Target, a gamma carbonic anhydrase family protein from Chloroflexota: MPRIADSTLVSETAYVIGDVEIGENSSVWHGAVIRGDLGEGQIGAGMRIGSGTHIEDNAVVHSATAIGNNVVIGHGAVVEAFKVGDNVLIGNNATLMATSEVGNFCVVAAGAVVLPGMRIPDRSFVVGAPAQIKGEVSAEHIEHMRLTRSLMAALAEEYKKDRSPVQRPE

Starting nanobody binder (both chains numbered sequentially): QVQLVESGGGLVRTGGSLRLSCAASGSSSRLIYFKWYRQAPGLQREWIATILTRRYIKYASSVEGRFTGSRENEETVYLYLNNLEPEDTAVYYCEVFVRDLFQAYWGQGTQVTVSS

In silico complex, binder last:
Amino acid sequence: MPRIADSTLVSETAYVIGDVEIGENSSVWHGAVIRGDLGEGQIGAGMRIGSGTHIEDNAVVHSATAIGNNVVIGHGAVVEAFKVGDNVLIGNNATLMATSEVGNFCVVAAGAVVLPGMRIPDRSFVVGAPAQIKGEVSAEHIEHMRLTRSLMAALAEEYKKDRSPVQRPE
Amino acid sequence: QVQLVESGGGLVRTGGSLRLSCAASGSSSRLIYFKWYRQAPGLQREWIATILTRRYIKYASSVEGRFTGSRENEETVYLYLNNLEPEDTAVYYCEVFVRDLFQAYWGQGTQVTVSS
């Protein structure tokens, strides 16, 4: 049974199953799938997702054991990385393949494919398929990431308040 | 390719009001936020407001209660300047952040002059 902080939004169309923990003030959006069902008898093989982390529409999070705080996982992204650090932006439709690791303050560009075993150091700006480190994340990039998270947080709060019903024929 | 145009500036008397607008064009990606700044001659650029959604707008304390931001649609925002004072005289700039380009763009600014 997932353990999800009360302040975290989970869309009615998201599917969260297994040994999953999600911290405060995060959000899980429409159609997202989070599966904490890996680990062949290993203790602690569940999925741990931090606070202020936003998992956008149709993203898939599976195989990962730790995703940090203040992470944005873009629309349709596939995250199977062993670890994603804090303050990371994962672009739309990016793929982080099993056993990869992403450090803190990284940007993985939209559509990038991070191959198995690849280790991305802190503050890396990563592009392409297969992914390559193209440069270092700047302070300006970090501010833009923060504002992106602020947008997600604002939208999550509006969604919680509105709880706009799907228009359904009677 | 992204173009950002501010407009609506002009000369007004103390106590007057203006509506500034900022329009973005040429982007095929989501516009995450708009920001308003101003810069008076010889001074540092000052943040005025950040517009995230129609309902989520933050203001600098120096203008809160007098200035109101709004988001008309995905590409256009406004800044309503009320109860203007001579110290509000500045060039007002808009910034927009384009998500998939991971880049901010700035306009050329619009002059606001408040006379006694």
């Amino acid at each position: 049974m997932p353990r999800i902080a009360d302040s975290t939004l989970v869309s009615e169309t998201a599917y969260v199953i297994g040994d999953v923990e999600i911290g405060e003030n995060s959000s899980v959006w429409h159609g997202a799938v989070i599966r904490g069902d890996l680990g062949e008898g290993q203790i602690g093989a569940g999925m741990r997702i931090g606070s202020g982390t936003h998992i956008e529409d149709n993203a898939v999070v599976h195989s990962a054991t730790a995703i940090g705080n203040n992470v944005v996982i873009g629309h349709g992204a596939v995250v199977e990385a062993f670890k994603v650090g804090d303050n990371v932006l994962i672009g739309n439709n990016a793929t982080l393949m099993a056993t990869s690791e992403v450090g803190n303050f990284c940007v993985v560009a939209a559509g990038a494919v991070v191959l198995p075993g690849m280790r991305i150091p802190d503050r890396s700006f990563v592009v392409g398929a297969p992914a390559q480190i193209k440069g270092e994340v700047s302070a300006e990039h970090i501010e833009h990431m923060r504002l992106t998270r602020s947008l997600m947080a604002a939208l999550a709060e509006e969604y919680k308040k509105d709880r706009s019903p799907v228009q359904r024929p009677e | 390719q992204v173009q950002l145009v501010e407009s609506g500036g002009g000369l007004v008397r103390t106590g007057g009001s203006l509506r500034l607008s900022c329009a973005a064009s040429g982007s095929s990606s989501r516009l995450i936020y708009f920001k308003w700044y101003r810069q008076a001659p010889g001074l540092q650029r000052e943040w005025i407001a950040t517009i995230l959604t129609r309902r989520y707008i933050k203001y600098a304390s120096s203008v809160e209660g007098r200035f109101t931001g709004s988001r008309e649609n995905e590409e256009t925002v406004y800044l309503y300047l009320n109860n203007l004072e001579p110290e509000d005289t500045a060039v007002y700039y808009c910034e927009v952040f384009v998500r998939d380009l991971f880049q901010a763009y700035w306009g050329q600014g619009t002059q606001v002059t408040v006379s006694s």

All structures and outcomes below are model-based predictions that have not been tested by experiment.

## Candidate 1

Q: If the binder's Lys35 were changed to Arg and Ala104 to Asp, would predicted binding suffer?

A: No, it would improve. Lys35 in CDR1 only grazes the target's helical Glu143 and Leu147, whereas the longer Arg forms a salt bridge with target Glu140. In CDR3, Ala104 just brushes target His144, while Asp hydrogen-bonds to it and packs against it, despite sitting near the like-charged Glu140. Either edit could be responsible, and both enter the parent sequence, the best design so far.

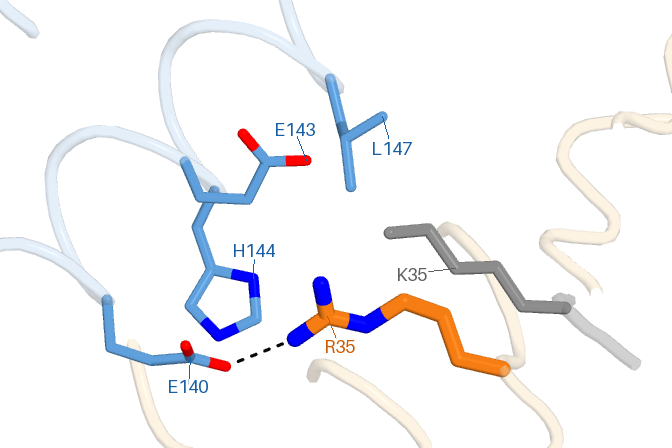
Lys35 to Arg near target Glu140, Glu143, His144 and Leu147, with the old side chain gray, the new one orange and target residues blue. Here and below, any dashes link polar atoms that lie close in one sampled model; the text follows the consensus of the predictions, so the two can differ.

## Candidate 2

Q: Is predicted binding tighter or looser after Tyr33 to Asn and Phe97 to Tyr?

A: Much looser. In the parent sequence, Tyr33 (CDR1) hydrogen-bonds to target His144 and lies against Leu147, and Phe97 (CDR3) also rests on that histidine. The candidate has no reliable pose. Asn may be too short, or the hydroxyl added at 97 may crowd the site. Neither edit is kept.

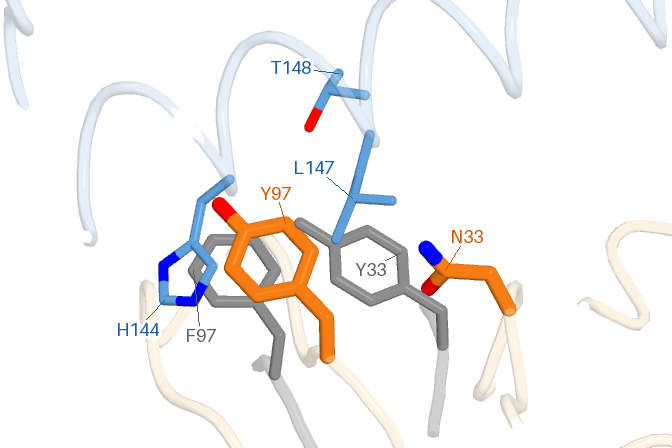
Tyr33 to Asn and Phe97 to Tyr beside target His144, Leu147 and Thr148.

## Candidate 3

Q: In predicted binding, is Tyr56 to Lys an improvement or a regression?

A: Neither; it performs about on par. This CDR2 position packs against the target's helical Ala154 with either side chain, which suggests that Lys's hydrocarbon stem can stand in for the ring. Elsewhere, binder Arg99 gains contact with target Leu89 and binder Phe102 loses contact with target His144. The parent sequence keeps Tyr.

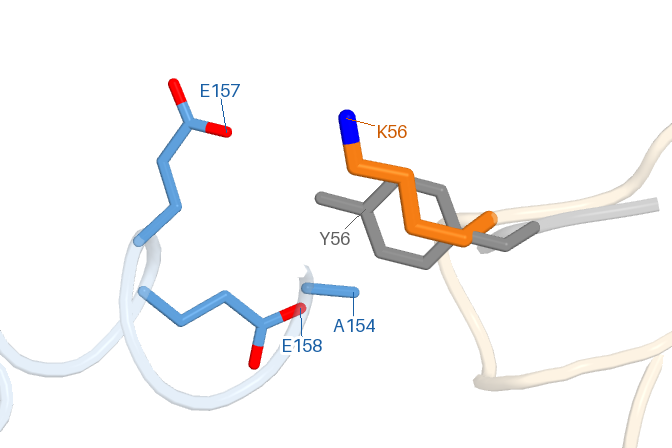
Tyr56 to Lys near target Ala154, Glu157 and Glu158.

## Candidate 4

Q: Are Phe102 to Met and Asp104 to His predicted to strengthen binding?

A: No, they probably weaken it greatly. Phe102 in CDR3 nestles between the target's strand residues Val107 and Phe125 and its helical His141 and His144. Flexible Met may fill that space less well than a flat ring, and His replaces the Asp that hydrogen-bonds to target His144. No dependable pose emerges, and both edits are dropped.

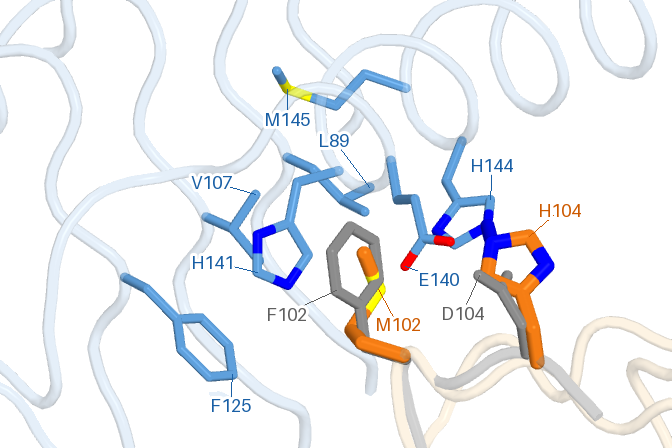
Phe102 to Met and Asp104 to His among target Val107, Phe125, Glu140, His141 and His144.

## Candidate 5

Q: If Arg35 were changed to Ser, would modelled binding suffer?

A: Yes, it would. Short, uncharged Ser cannot reproduce the salt bridge to target Glu140, and the candidate's placement becomes uncertain. That bridge may help in this parent sequence, though the starting design has a defined pose without it. Arg stays.

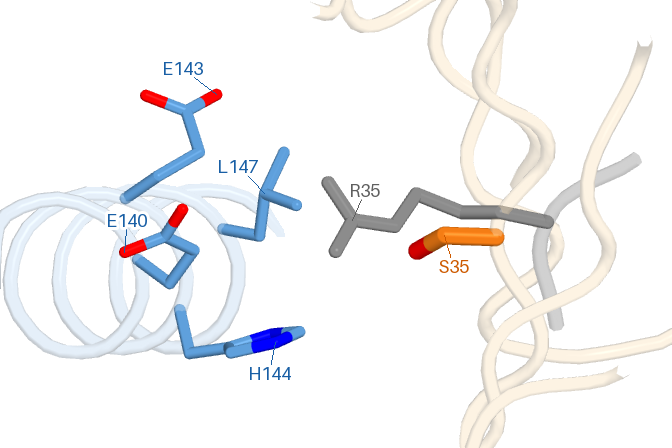
Arg35 to Ser near target Glu140, Glu143, His144 and Leu147.

## Candidate 6

Q: Is computed binding tighter or looser after Ile32 to Leu and Arg35 to Lys?

A: Looser. Ile32 in CDR1 skims target Leu151, and Leu makes no lasting contact. Lys35 keeps the positive charge but lies against target Leu147 instead of pairing with Glu140. Either loss could contribute, and the parent sequence is unchanged.

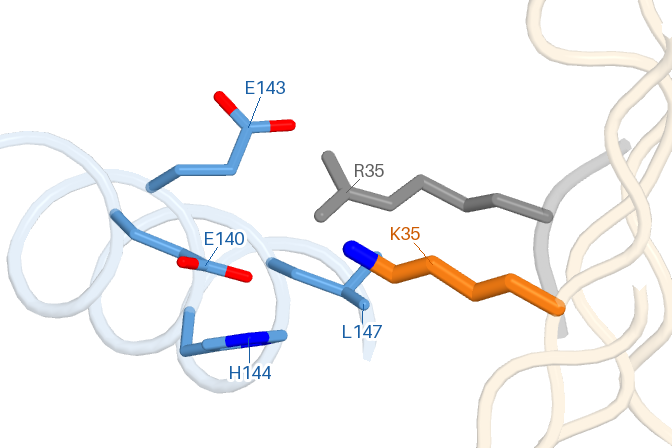
Arg35 to Lys near target Glu140 and Leu147.

## Candidate 7

Q: Is Asp100 to Leu a predicted improvement or regression in binding?

A: A large regression. Asp100 in CDR3 hydrogen-bonds to Asn92 in a target loop. Leu is similar in size but has no polar side-chain atoms, and the candidate cannot be placed with confidence. Since this is the only edit, the position appears to need a polar partner for that asparagine. Asp is retained.

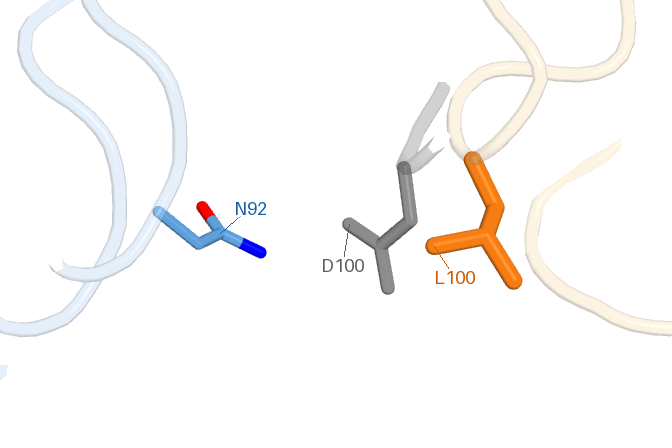
Asp100 to Leu beside target Asn92.

## Candidate 8

Q: Are Phe97 to Ser and Arg99 to His likely to strengthen modelled binding?

A: No, they probably weaken it sharply. Ser removes the ring that rests on target His144. Arg99 in CDR3 reaches two target loops, forming a salt bridge with Glu56 and a hydrogen bond with Asn92, and shorter, mostly neutral His seems ill suited to either role. The pose is unresolved, and neither edit is adopted.

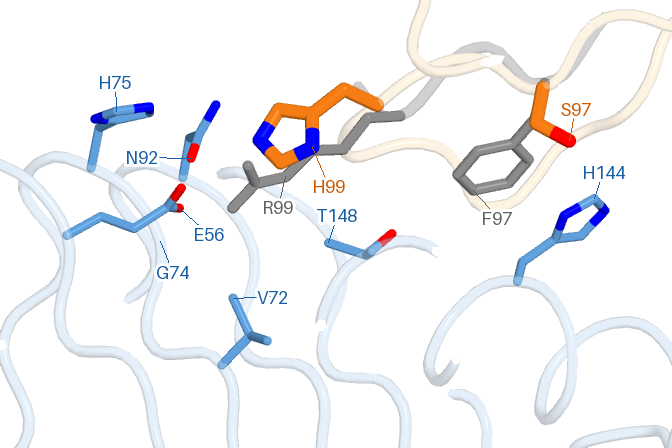
Arg99 to His and Phe97 to Ser, laid onto the earlier design's pose, near target Glu56, Asn92 and His144.

## Candidate 9

Q: If Tyr33 became Phe and Asp104 became Ser, would predicted binding suffer?

A: Yes, it would. Phe33 packs on target Leu147 and Leu151 but lacks the hydroxyl for Tyr's hydrogen bond to His144. Ser104 keeps its own hydrogen bond to that histidine and removes the like charge near target Glu140, yet loses Asp's packing. The losses apparently outweigh the gains, so the parent sequence stands.

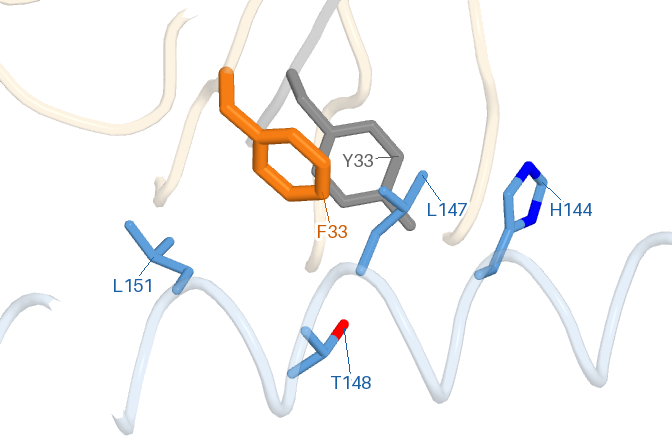
Tyr33 to Phe against target His144, Leu147 and Leu151.

## Candidate 10

Q: Is predicted binding tighter or looser after Tyr33 to Glu and Arg99 to Lys?

A: Far looser. Glu replaces the ring lying on target Leu147 with a charge. Lys99 stays positive but lacks Arg's broad guanidinium group, which may be needed to engage target Glu56 and Asn92 together. With no trustworthy pose, the two effects cannot be separated. Both edits are discarded.

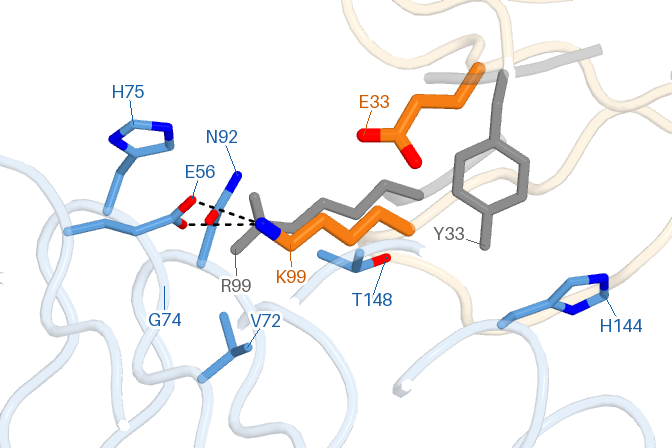
Arg99 to Lys and Tyr33 to Glu near target Glu56, Asn92 and His144.

## Candidate 11

Q: In computed binding, is Arg55 to Tyr with Phe97 to Tyr an improvement or a regression?

A: A large regression. Arg55 in CDR2 only lightly meets target Glu158, while Phe97 packs on target His144. No convincing pose is found. Tyr97 also features in candidate 2, which casts suspicion on its hydroxyl, though it is never tried alone. Neither edit is carried forward.

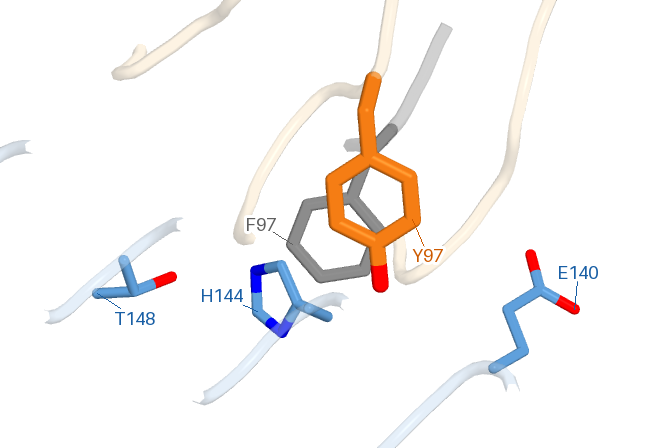
Phe97 to Tyr near target Glu140, His144 and Thr148.

## Candidate 12

Q: Are Arg35 to Gln and Phe102 to Ser expected to strengthen binding?

A: No, they probably weaken it severely. Neutral Gln cannot form the salt bridge with target Glu140, and small, polar Ser would leave the space among target Val107, Phe125, His141 and His144 largely empty. The candidate has no settled pose, and the parent sequence remains.

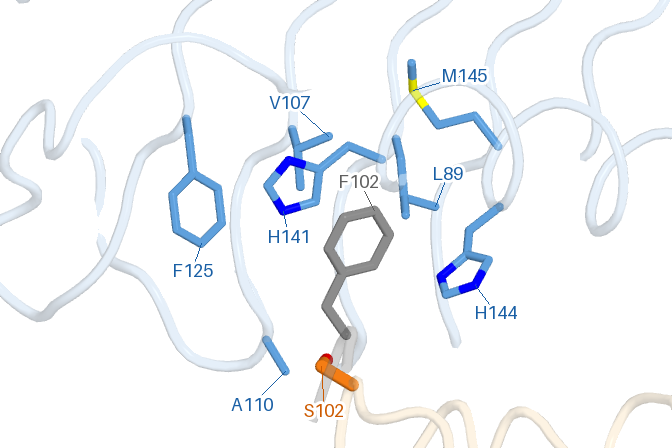
Phe102 to Ser among target Val107, Phe125, His141 and His144.

## Candidate 13

Q: If Ile32 were changed to Asn, would modelled binding suffer?

A: No, it would improve. Both side chains merely graze target Leu151, and binder Asp104 even loses its hydrogen bond to target His144, so the contacts do not explain the gain. Asn32 joins the parent sequence.

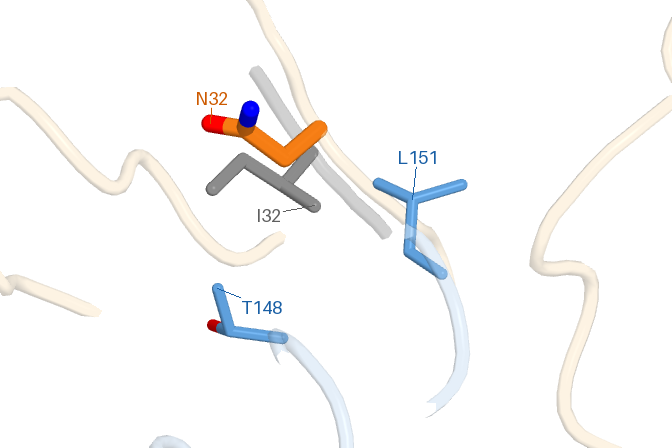
Ile32 to Asn near target Thr148 and Leu151.

## Candidate 14

Q: Is computed binding tighter or looser after Arg99 to Lys and Phe102 to Ala?

A: Much looser. In the current parent sequence, Phe102's contacts also include target Leu89 and Met145; Ala holds no stable contact at all. The binder shifts, and Lys99 abandons target Glu56, Asn92 and Thr148. It instead hydrogen-bonds to the backbone of target Ala45 and Gly46 and packs on Thr65 and the like-charged Arg48. Binder Tyr33 and Asp100 lose their hydrogen bonds too, suggesting that the edited pair helps hold the whole interface in register. Neither edit is kept.

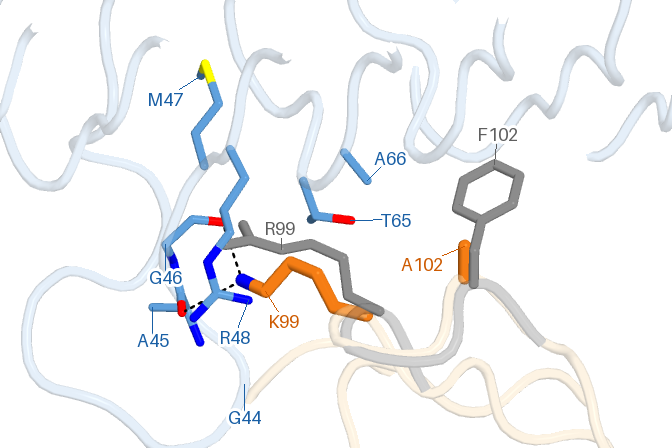
Arg99 to Lys and Phe102 to Ala, with the old binder laid onto the new pose, near target Ala45, Gly46, Arg48 and Thr65.

## Candidate 15

Q: Is Arg35 to Leu with Phe102 to Val a predicted improvement or regression in binding?

A: A large regression. Arg35 now packs on target Leu147, a role Leu might plausibly fill. Val102 is hydrophobic but probably too short to span the target's strands and helix as Phe does. No reliable pose is available to check this, and both edits are set aside.

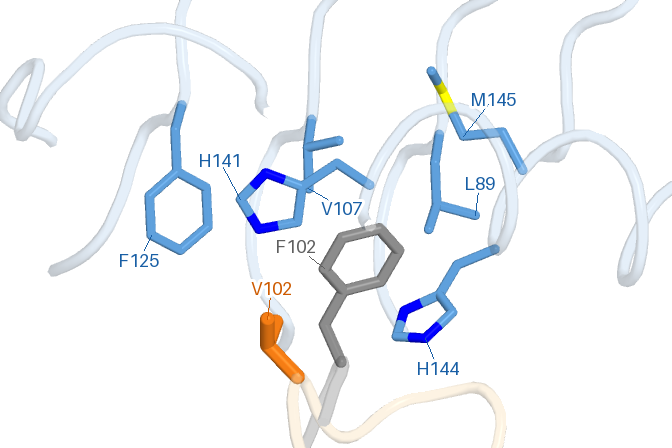
Phe102 to Val among target Leu89, Val107, Phe125, His141, His144 and Met145.

## Candidate 16

Q: Are Arg99 to Phe and Phe102 to Val likely to strengthen predicted binding?

A: No, they probably weaken it greatly. Phe99 can supply neither the salt bridge to target Glu56 nor the hydrogen bond to Asn92, and Val again shrinks the side chain at 102. The binder's position is left uncertain, and the parent sequence holds.

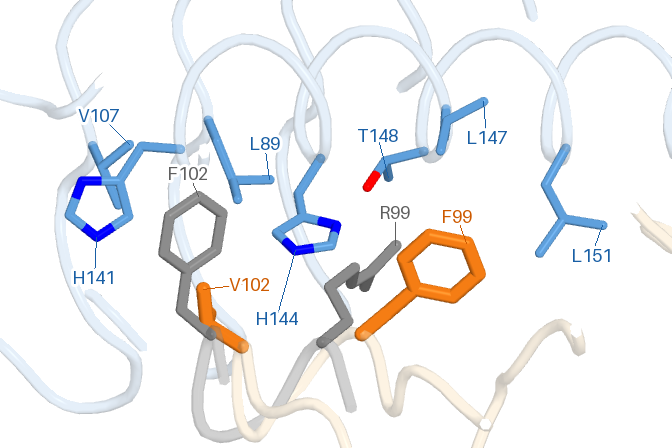
Phe102 to Val and Arg99 to Phe near target Leu89, Val107, His144 and Thr148.

## Candidate 17

Q: If Tyr33 were changed to Arg, would computed binding suffer?

A: Yes, severely. Arg can donate hydrogen bonds, but it is flexible and charged where Tyr lays a ring on target Leu147 and offers a hydroxyl to His144. This edit alone leaves no dependable pose, which suggests that Tyr's combination matters. Tyr stays.

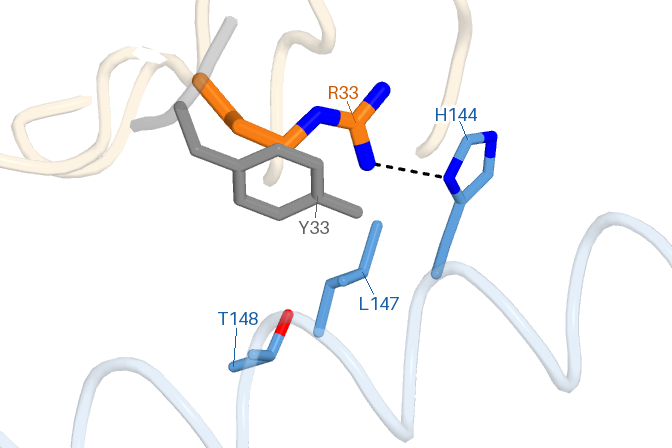
Tyr33 to Arg beside target His144, Leu147 and Thr148.

## Candidate 18

Q: Is predicted binding tighter or looser after Arg35 to Gly and Thr53 to Ile?

A: Tighter. Gly35 gives up Arg's contact with target Leu147. In CDR2, Thr53 only brushes target Leu151, Leu155 and Glu158, whereas Ile packs against Leu151, Ala154 and Leu155, a nonpolar helix face that suits it. Binder Tyr33 gains contact with target Leu151, binder Thr50 with target Leu147, and binder Tyr56 hydrogen-bonds to target Glu158. The binder may be settling closer to the helix, though neither edit can be credited alone. Both are kept.

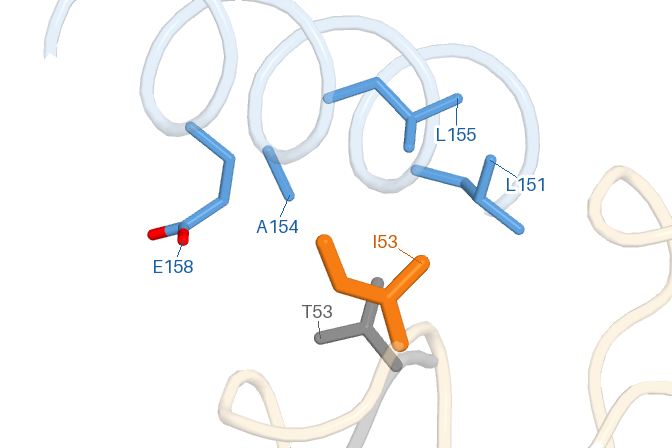
Thr53 to Ile against target Leu151, Ala154, Leu155 and Glu158.

## The resulting design

Candidate 18 is the best overall, with a confidently modelled interface and far better predicted binding than the start. It carries Ile32 to Asn, Lys35 to Gly (by way of Arg), Thr53 to Ile and Ala104 to Asp.

Final sequence: QVQLVESGGGLVRTGGSLRLSCAASGSSSRLNYFGWYRQAPGLQREWIATILIRRYIKYASSVEGRFTGSRENEETVYLYLNNLEPEDTAVYYCEVFVRDLFQDYWGQGTQVTVSS

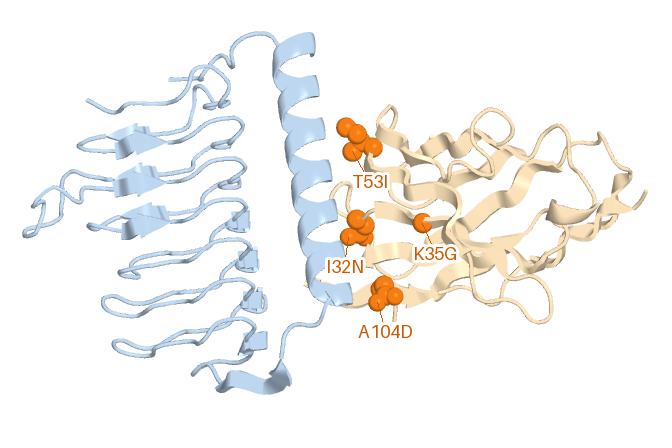
The final complex, with the target pale blue, the binder pale orange and side chains that differ from the start as orange spheres.

## What this target wants

The predictions favor a binder that lies along the target helix from His141 to Glu158 while CDR3 reaches the neighboring strands and loops. The clearest preferences, each shown by a single edit, are Tyr33, with a ring for target Leu147 and a hydroxyl for His144, and polar Asp100 for target Asn92.

They also favor a large aromatic Phe102 between the target's strands and helix, Arg99 paired with target Glu56, and Phe97 on target His144, although these were only changed alongside other positions. In CDR2, the best design sets hydrophobic Leu52 and Ile53 against the helix around target Leu151, while Arg55 and Tyr56 engage target Glu158.

Other positions allow more freedom. Lys performs about as well as Tyr at 56, Asn outperforms Ile at 32, and Asp104 is tolerated near target Glu140. Position 35 depends on context: Ser does worse than Arg, yet Gly succeeds alongside Ile53, so a salt bridge to target Glu140 is not essential.

The predictions argue against a charge at 33, a greasy side chain at 100, shrinking Phe102, and assuming that Lys can replace Arg99 or Tyr can replace Phe97.